The target is a methylated-DNA--[protein]-cysteine S-methyltransferase from Chitinibacteraceae, a member of a family that repairs alkylated DNA. The site combined a loop running from Phe55 to Leu61 with helical residues on either side, including Glu41 and Gln45 in one helix and His74, Ala77 and Asp78 in another.

Target sequence: MKMNLPFGAIEVIASENALVRLDFLSGQVVETAPANALLRETQQQLFAYAQNAKFQFDLPLRLDGTVHQLKVWHAIADIPVGATRRYLDIAQQIQSSPRAVGGACGRNPLPIVIPCHRIVAAHGLGGFNANRNGVDWMPIKRWLLAHEGIISKSEL

The binder was an antibody Fv, which started as: VH: EVQLVESGGGLVQPGGSLRLSCVASGLTFSSYAMSWVRQAPGKGLEWVSAIGGYDGTTYYSDSVKGRFTISRDSSMNTLYLQMDSLRVEDTAVYFCARLRPTGLYPGGQWRRALAYWGQGTLVTVSS VL: QSVVTQPPSVSAAPGQKVTISCSGGSFGDEYVGVSWYQQLPGTAPKLLIYDNGKRPSGIPDRFSGSKSGTSATLDITGLQTGDEADYYCGTMFTGDRLGVFGGGTKLTVL

Predicted structure:
Amino acid sequence: MKMNLPFGAIEVIASENALVRLDFLSGQVVETAPANALLRETQQQLFAYAQNAKFQFDLPLRLDGTVHQLKVWHAIADIPVGATRRYLDIAQQIQSSPRAVGGACGRNPLPIVIPCHRIVAAHGLGGFNANRNGVDWMPIKRWLLAHEGIISKSEL
Amino acid sequence: EVQLVESGGGLVQPGGSLRLSCVASGLTFSSYAMSWVRQAPGKGLEWVSAIGGYDGTTYYSDSVKGRFTISRDSSMNTLYLQMDSLRVEDTAVYFCARLRPTGLYPGGQWRRALAYWGQGTLVTVSS
Amino acid sequence: QSVVTQPPSVSAAPGQKVTISCSGGSFGDEYVGVSWYQQLPGTAPKLLIYDNGKRPSGIPDRFSGSKSGTSATLDITGLQTGDEADYYCGTMFTGDRLGVFGGGTKLTVL
């Protein structure tokens, strides 16, 4: 399913009855109709989040990853809207390192829904995996943080 | 700005039936799971039933399973509880509540809390 | 089947701190979240704490929660007469089973 959001376009991929990937796309796209009820609900929730940053996703996910990746993604999912954590904070929480946490953030299969944008460096927003499938992640991360009130909209 | 308004409570005899309604406003109704929670007079809270926001999967406590049916009409933003074969011990205030996801379990399931509550409707089962 | 247990009552003076305890065998699982609900006399319950210690918007920070082992606590500091209520702890709905409530704790402010 392809859809346009205020920061750019995305593609959401489901397998069986769960979401498996959310990919960022370049530019605007011709939107595709949701093929099933799960994708239709996903579209509605993504639009609801775009209208109100405090909307909380409730979508079935299928996460495949290493034990370490799953621990990182779980810890990210606990970060509430309007808050951030540093890579070091997550690393201390799960007995890992900031570099390993950054690597796992870049491998997040479902950004936005698993809010890896809420993890930042000690100085600035961080640079881990700044390019996702040929798309610059940093403008998207800035938009999401501004939408959630963490940075001002003038910083976009 | 989420508001939940229950109706349909009243007095009914044992073995009778009653349908509760809950009208929701403020957010897309189908995006979140919904629940009924009851409180017998002078007693604590008890989960009765829940319905999933996405797939409409229904869940019941053992005390009501087979007698109560939860359903919803997303076009009317309305949650229902059909209560059949009522017993005196079903006497309670019935609250409608909207579940809110709060965190993620490993493997992709969400934890959910009862974030928004209606004011309740009284059901009295008495001869 | 998990049982969640609370003391039936607690009391404290205005301005003081009170701690309400809650226990359950399932609380030992790090992925089980504990929630707390406040029910003022004659009103519906209100979500006070979720995921052990997180506060919804509008809940003042004098309310705090924690979980350790099979035990959870709700702390209320700067106690006010308006805090006089019943307090329920419980497990959260997980998508495959309903949650379970404790029996409730009546807080009296003396």
């Amino acid at each position: 399913m392809k859809m346009n959001l205020p920061f750019g376009a995305i593609e959401v991929i489901a397998s069986e009855n769960a979401l498996v990937r959310l990919d960022f796309l370049s530019g605007q796209v011709v939107e595709t109709a949701p093929a099933n009820a799960l994708l239709r609900e996903t579209q509605q929730q993504l639009f609801a989040y775009a209208q109100n940053a405090k909307f909380q996703f409730d979508l079935p996910l299928r996460l495949d990853g290493t034990v370490h990746q799953l621990k990182v993604w779980h810890a990210i999912a606990d970060i509430p809207v309007g808050a951030t954590r540093r890579y070091l904070d997550i690393a201390q929480q799960i007995q890992s390192s900031p570099r390993a946490v950054g690597g796992a953030c870049g491998r997040n299969p479902l950004p936005i829904v698993i809010p890896c944008h809420r993890i930042v460096a000690a100085h600035g927003l961080g640079g881990f995996n700044a390019n996702r499938n040929g798309v610059d992640w940093m403008p998207i991360k800035r938009w999401l943080l501004a939408h959630e009130g963490i940075i001002s909209k003038s910083e976009l | 700005e989420v508001q939940l308004v229950e109706s349909g409570g009243g007095l009914v005899q044992p073995g009778g039936s009653l349908r509760l309604s809950c009208v929701a406003s403020g957010l897309t109704f189908s995006s979140y799971a919904m629940s009924w929670v009851r409180q017998a007079p002078g007693k604590g809270l008890e989960w009765v039933s829940a319905i999933g926001g996405y797939d409409g999967t229904t869940y019941y406590s053992d005390s009501v399973k087979g007698r109560f049916t939860i359903s919803r009409d997303s076009s009317m933003n309305t949650l229902y509880l059909q209560m059949d074969s009522l017993r005196v011990e079903d006497t309670a205030v019935y609250f409608c509540a909207r579940l809110r996801p709060t965190g993620l379990y490993p493997g992709g399931q969400w934890r959910r809390a009862l974030a928004y509550w209606g004011q309740g409707t009284l059901v009295t089962v008495s001869s | 089947q998990s049982v969640v247990t609370q003391p039936p009552s607690v009391s404290a003076a205005p301005g003081q701190k009170v701690t309400i305890s809650c226990s359950g065998g399932s609380f030992g699982d790090e992925y089980v979240g504990v929630s707390w609900y406040q029910q003022l006399p004659g009103t519906a319950p209100k979500l006070l704490i979720y995921d052990n210690g997180k506060r919804p918007s509008g809940i003042p920070d004098r309310f705090s929660g924690s979980k350790s082992g099979t035990s959870a606590t709700l702390d209320i500091t700067g106690l006010q007469t308006g805090d006089e209520a019943d307090y329920y702890c419980g497990t959260m709905f997980t998508g495959d089973r309903l949650g379970v409530f404790g029996g409730g704790t009546k807080l009296t402010v003396l």

Binder residues carry H: or L: for the heavy or light chain, and target residues have no prefix. Numbering is sequential along each chain and follows no antibody scheme. All structures and outcomes here were computed, not measured, and real binding may differ. Each candidate was built on the best design so far, the incumbent, and compared with it.

## Candidate 1: H:Tyr105

The binder was changed by putting glutamate in place of H:Tyr105, in CDR-H3. What followed for predicted binding was a large impairment.

The tyrosine had only grazed His74, and the glutamate variant could not be placed reliably on the target. So light a contact did not explain the loss. The ring may have supported the loop, or a new negative charge may have been unwelcome at a site containing Asp58 and Asp78. The starting design remained the incumbent.

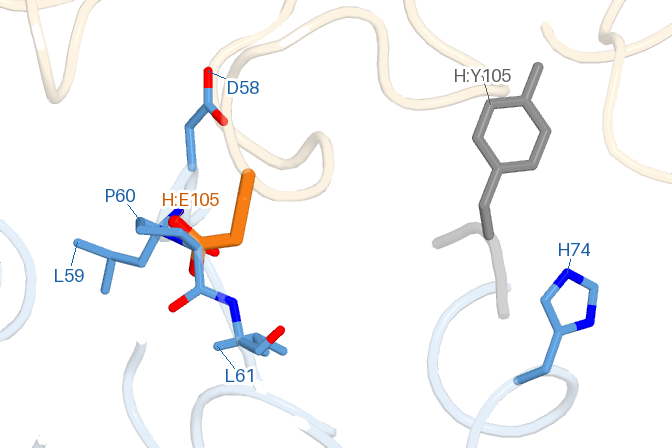
Glutamate in place of H:Tyr105, laid onto the earlier pose near His74 and Asp58 to Leu61, with the old side chain gray, the new one orange and target residues blue. These views use one predicted model apiece and draw its polar contacts as dashes; the description keeps to bonds found in a majority of the models.

## Candidate 2: H:Arg100

The modeled complex suggested that isoleucine in place of H:Arg100, in CDR-H3, tightened binding.

Arginine had packed against Gln56 and hydrogen-bonded to it. Isoleucine hardly reached that residue, but neighboring H:Pro101 gained a hydrogen bond to Gln56 through its backbone. A shorter, branched side chain may have let the loop settle closer, trading a bond from a flexible side chain for a better-fixed one. This candidate became the incumbent.

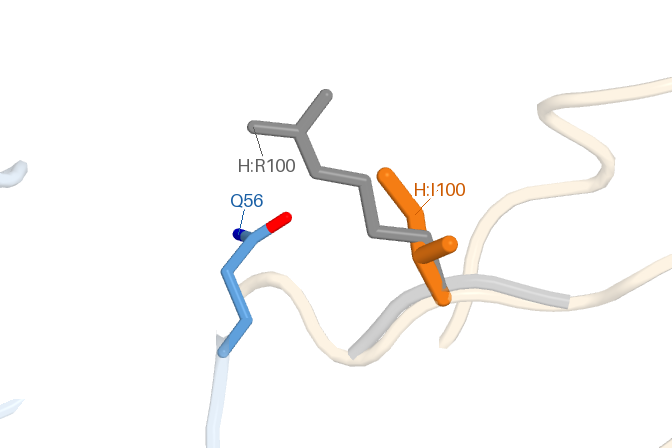
Isoleucine in place of H:Arg100, beside Gln56.

## Candidate 3: H:Trp110

With isoleucine in place of H:Trp110, also in CDR-H3, the binder was predicted to hold the target more loosely.

Tryptophan had donated a hydrogen bond to the backbone of Leu59. Isoleucine, which has no side-chain donor, merely brushed Asp58 and Leu59. Hydrophobic character alone apparently could not replace the indole's reach and polar NH, and the tryptophan stayed.

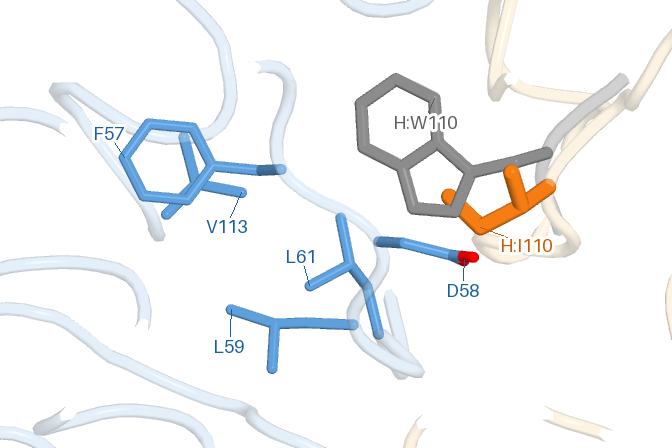
Isoleucine in place of H:Trp110, with Phe57, Asp58, Leu59, Leu61 and Val113.

## Candidate 4: H:Arg112

When the binder took on lysine in place of H:Arg112, in CDR-H3, its expected engagement with the target was enhanced.

Both residues formed a salt bridge with Asp58. Elsewhere, H:Trp110 gained packing against Ala77, while H:Tyr32 lost its hydrogen bond to the Gln56 backbone. The slimmer lysine may have preserved the charge pair while allowing a better fit around the tryptophan. The change was carried forward.

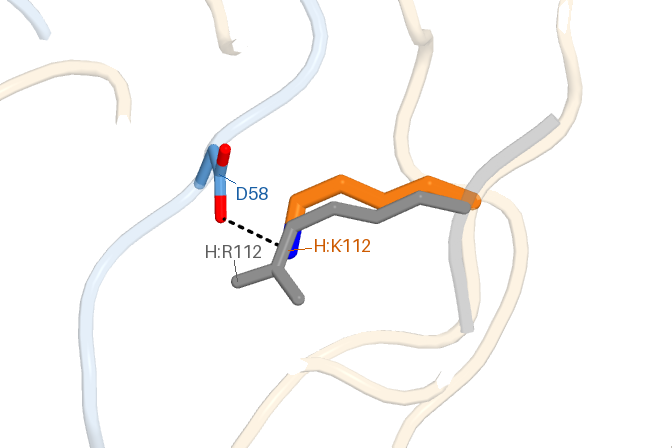
Lysine in place of H:Arg112, beside Asp58.

## Candidate 5: H:Gly52, H:Gln109 and L:Met92

After three changes, phenylalanine in place of H:Gly52, arginine in place of H:Gln109 and serine in place of L:Met92, the predicted affinity was higher.

These positions lay in CDR-H2, CDR-H3 and CDR-L3, respectively. The glutamine had lightly touched Pro60, and the other two original residues had no stable contact with the target. None of the replacements had one either, so the contacts did not explain the gain. An effect on loop shape was possible, but no single change could be credited. All three entered the incumbent.

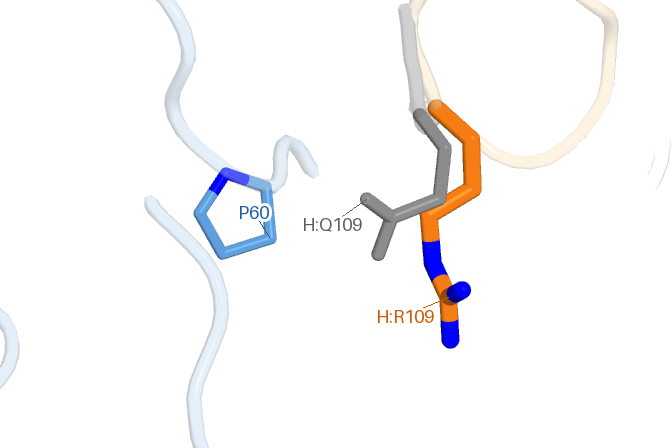
Arginine in place of H:Gln109, shown with Pro60.

## Candidate 6: H:Gly103

Serine was put in place of H:Gly103, in CDR-H3. The computed consequence was impaired binding.

Glycine had skimmed Ala77 and Asp78, whereas serine skimmed only Asp78. H:Arg111 lost its salt bridge to Asp78, and L:Tyr31 lost its packing on His74. A new bridge from L:Lys54 to Asp78 and the departure of L:Asp51 from that like charge evidently did not compensate. Adding a side chain so near the helix probably shifted the surrounding loops. Glycine was retained.

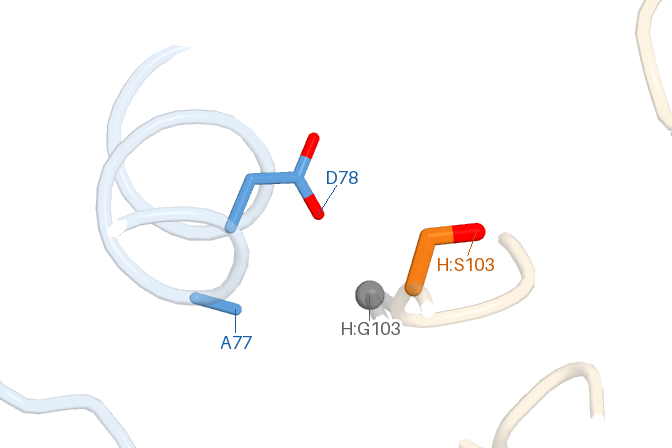
Serine in place of H:Gly103, near Ala77 and Asp78.

## Candidate 7: L:Arg97

The model suggested that lysine in place of L:Arg97, in CDR-L3, left binding about the same.

Neither residue made lasting contact with the target, and the positive charge was conserved, so there was little reason for a difference. The incumbent stood.

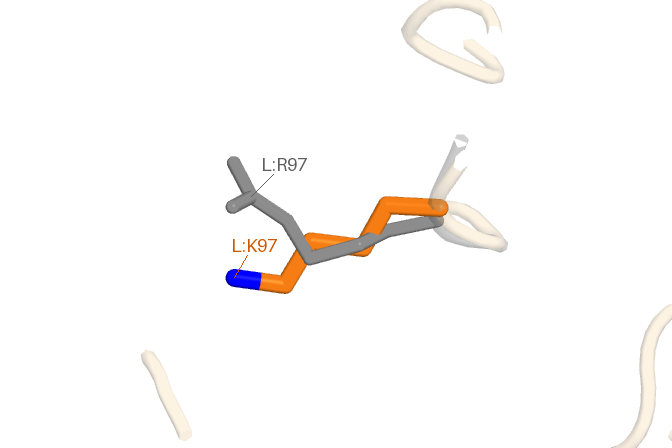
Lysine in place of L:Arg97, with no target residue close enough to draw.

## Candidate 8: H:Tyr54, H:Pro101 and H:Gly103

With lysine in place of H:Tyr54, histidine in place of H:Pro101 and phenylalanine in place of H:Gly103, the binder was predicted to bind far more loosely.

No dependable pose emerged. In the incumbent, the CDR-H2 tyrosine had packed against Glu41, Asp58 and Pro60, while the proline had rested on Gln56 and Asp58 and supplied its backbone hydrogen bond. Losing the aromatic surface, relaxing the proline's constraint or crowding the glycine's position could each have hurt, and their effects could not be separated. All three changes were dropped.

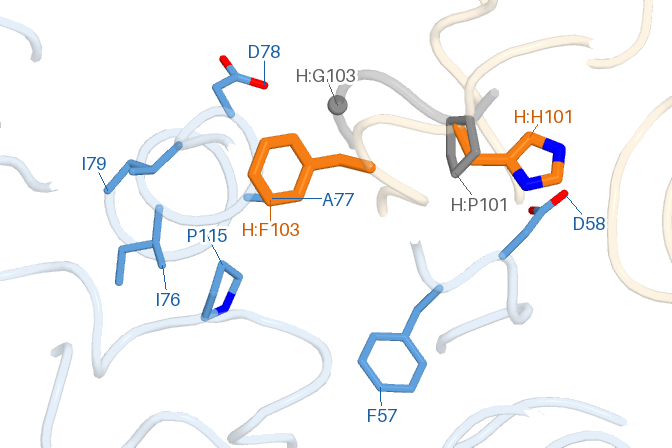
Phenylalanine in place of H:Gly103 and histidine in place of H:Pro101, laid onto the earlier pose near Phe57, Asp58, Ala77 and Asp78.

## Candidate 9: H:Trp110

When the binder took on threonine in place of H:Trp110, its modeled engagement was impaired.

By now the tryptophan packed against Asp58 and Ala77 as well as bonding to the Leu59 backbone. Threonine offered only a hydrogen bond to Asp58, although H:Tyr54 picked up contact with Ala37. Together with the isoleucine result, this suggested that the position needed a large ring able to pack and donate a hydrogen bond at once. Tryptophan was kept.

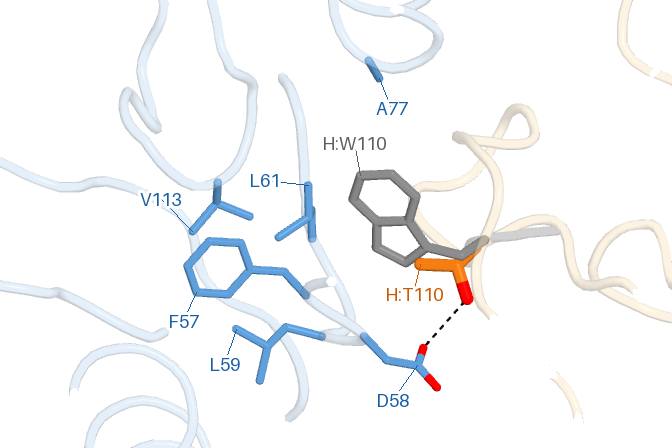
Threonine in place of H:Trp110, with Asp58, Leu59, Ala77 and nearby target residues.

## Candidate 10: H:Gly108

After tryptophan was put in place of H:Gly108, in CDR-H3, the predicted affinity was lower.

Glycine had formed a backbone-to-backbone hydrogen bond with Leu61. Tryptophan instead packed against Leu61, Leu63, Leu70 and His74, while H:Leu104 and L:Tyr31 both lost their hold on His74. The ring suited the leucine patch chemically, but its contacts seemed to come at the expense of more useful ones. The change was not adopted.

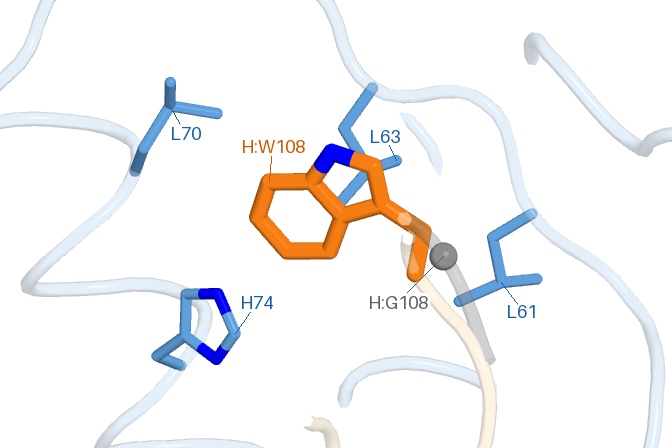
Tryptophan in place of H:Gly108, against Leu61, Leu63, Leu70 and His74.

## Candidate 11: H:Phe29, H:Ser31 and H:Gly108

The binder was changed by putting methionine in place of H:Phe29, asparagine in place of H:Ser31 and alanine in place of H:Gly108. Predicted binding was greatly impaired.

In CDR-H1, the phenylalanine had packed against Glu41, Gln44, Gln45 and Phe55, and methionine kept none of this. Serine's hydrogen bond to Glu41 gave way to glancing contacts with that helix. Alanine packed on Leu61 and Leu63 but, like tryptophan, lacked glycine's backbone bond. Two parts of the interface were disturbed together, so the loss could not be assigned to one change. The incumbent was unchanged.

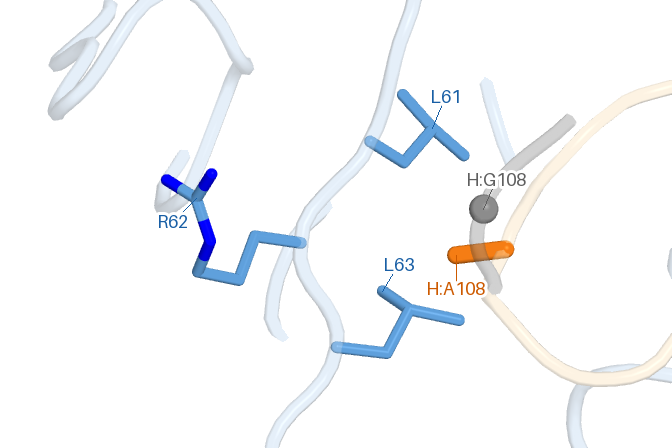
Alanine in place of H:Gly108, beside Leu61, Arg62 and Leu63.

## Candidate 12: H:Thr102, H:Gly108 and H:Arg111

Modeling suggested that valine in place of H:Thr102, arginine in place of H:Gly108 and glycine in place of H:Arg111 together loosened binding sharply.

The variant had no credible pose. Threonine had only brushed Ala77 and Asp78, but H:Gly108 had bonded to Leu61 and H:Arg111 had paired with Asp78. Removing that charge partner while replacing the glycine plausibly unseated CDR-H3, though the individual costs were unknown. None of these changes was kept.

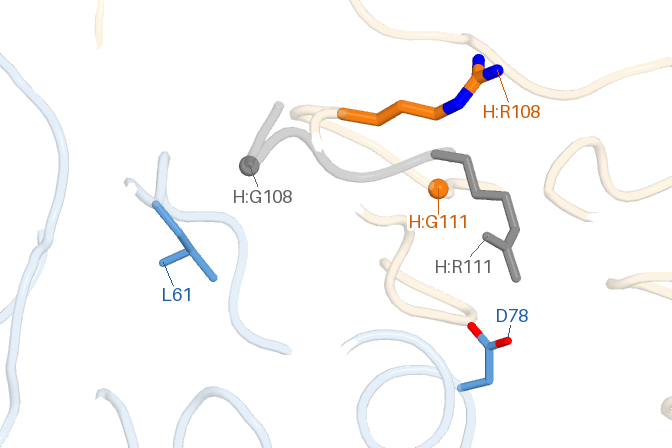
Arginine in place of H:Gly108 and glycine in place of H:Arg111, laid onto the earlier pose with Leu61 and Asp78.

## Candidate 13: L:Tyr31

With arginine in place of L:Tyr31, in CDR-L1, the binder was expected to bind more loosely.

Tyrosine had packed against His74, whereas arginine found no stable contact. H:Arg109 gained packing on Pro60, and the salt bridge to Asp78 passed from H:Arg111 to L:Lys54, as it had with serine at H:103. An aromatic ring against the histidine may have helped hold the neighboring contacts in position. Tyrosine stayed.

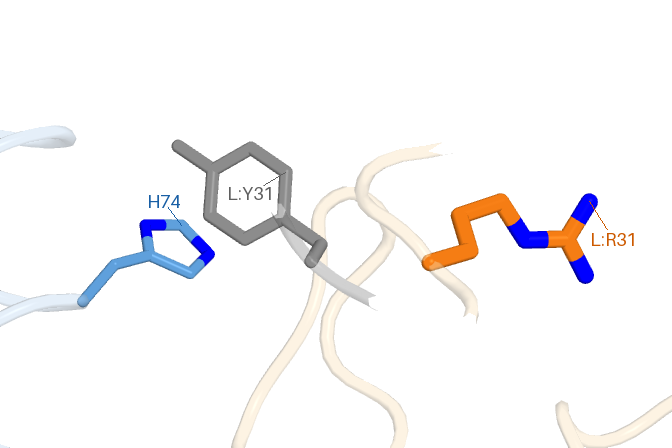
Arginine in place of L:Tyr31, shown with His74.

## Candidate 14: H:Gly103

When the binder took on alanine in place of H:Gly103, its predicted engagement was severely impaired.

Like serine, alanine grazed Asp78 but no longer Ala77, and both the H:Arg111 salt bridge and the L:Tyr31 packing disappeared. This time no replacement bridge formed and L:Asp51 stayed near Asp78, which may explain the larger loss. Even a methyl group seemed too much here, whether through crowding or restriction of the backbone. Glycine remained.

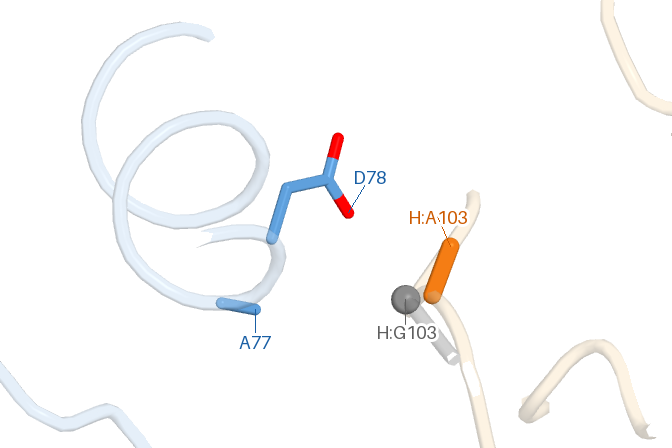
Alanine in place of H:Gly103, near Ala77 and Asp78.

## What the predictions favored

The best design was candidate 5, predicted to bind far better than the start and modeled with a confident interface. It carried H:Phe52, H:Ile100, H:Arg109, H:Lys112 and L:Ser92.

Final sequence: VH: EVQLVESGGGLVQPGGSLRLSCVASGLTFSSYAMSWVRQAPGKGLEWVSAIFGYDGTTYYSDSVKGRFTISRDSSMNTLYLQMDSLRVEDTAVYFCARLIPTGLYPGGRWRKALAYWGQGTLVTVSS VL: QSVVTQPPSVSAAPGQKVTISCSGGSFGDEYVGVSWYQQLPGTAPKLLIYDNGKRPSGIPDRFSGSKSGTSATLDITGLQTGDEADYYCGTSFTGDRLGVFGGGTKLTVL

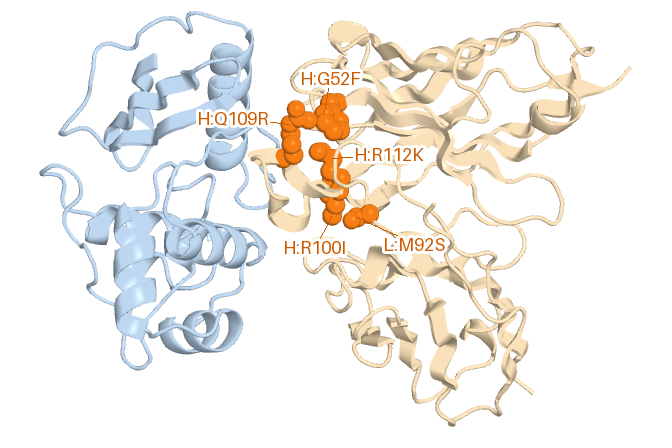
The final complex, with the target pale blue, the binder pale orange and side chains differing from the start as orange spheres.

Along the target's loop, the predictions favored tryptophan at H:110 for packing and bonding to Leu59, lysine at H:112 opposite Asp58, and isoleucine over arginine at H:100, with the H:Pro101 backbone engaging Gln56. Glycine at H:108 supplied the backbone bond to Leu61.

On the His74 helix, they favored glycine at H:103, an aromatic ring at L:31 and hydrophobic packing from H:Leu104, with positive H:Arg111 facing Asp78. On the other side, aromatic H:Phe29, H:Tyr32 and H:Tyr54 covered the surface around Glu41 and Phe55, and H:Ser31 bonded to Glu41. None of the residues on that side was changed alone, nor were H:Pro101, H:Leu104 or H:Arg111, so their individual worth remained uncertain.

The predictions argued against adding side chains at H:103 or H:108, shrinking H:Trp110, and putting glutamate at H:105 or arginine at L:31. New contacts were a poor bargain when they displaced the existing grip on His74, Asp78 or the loop's backbone.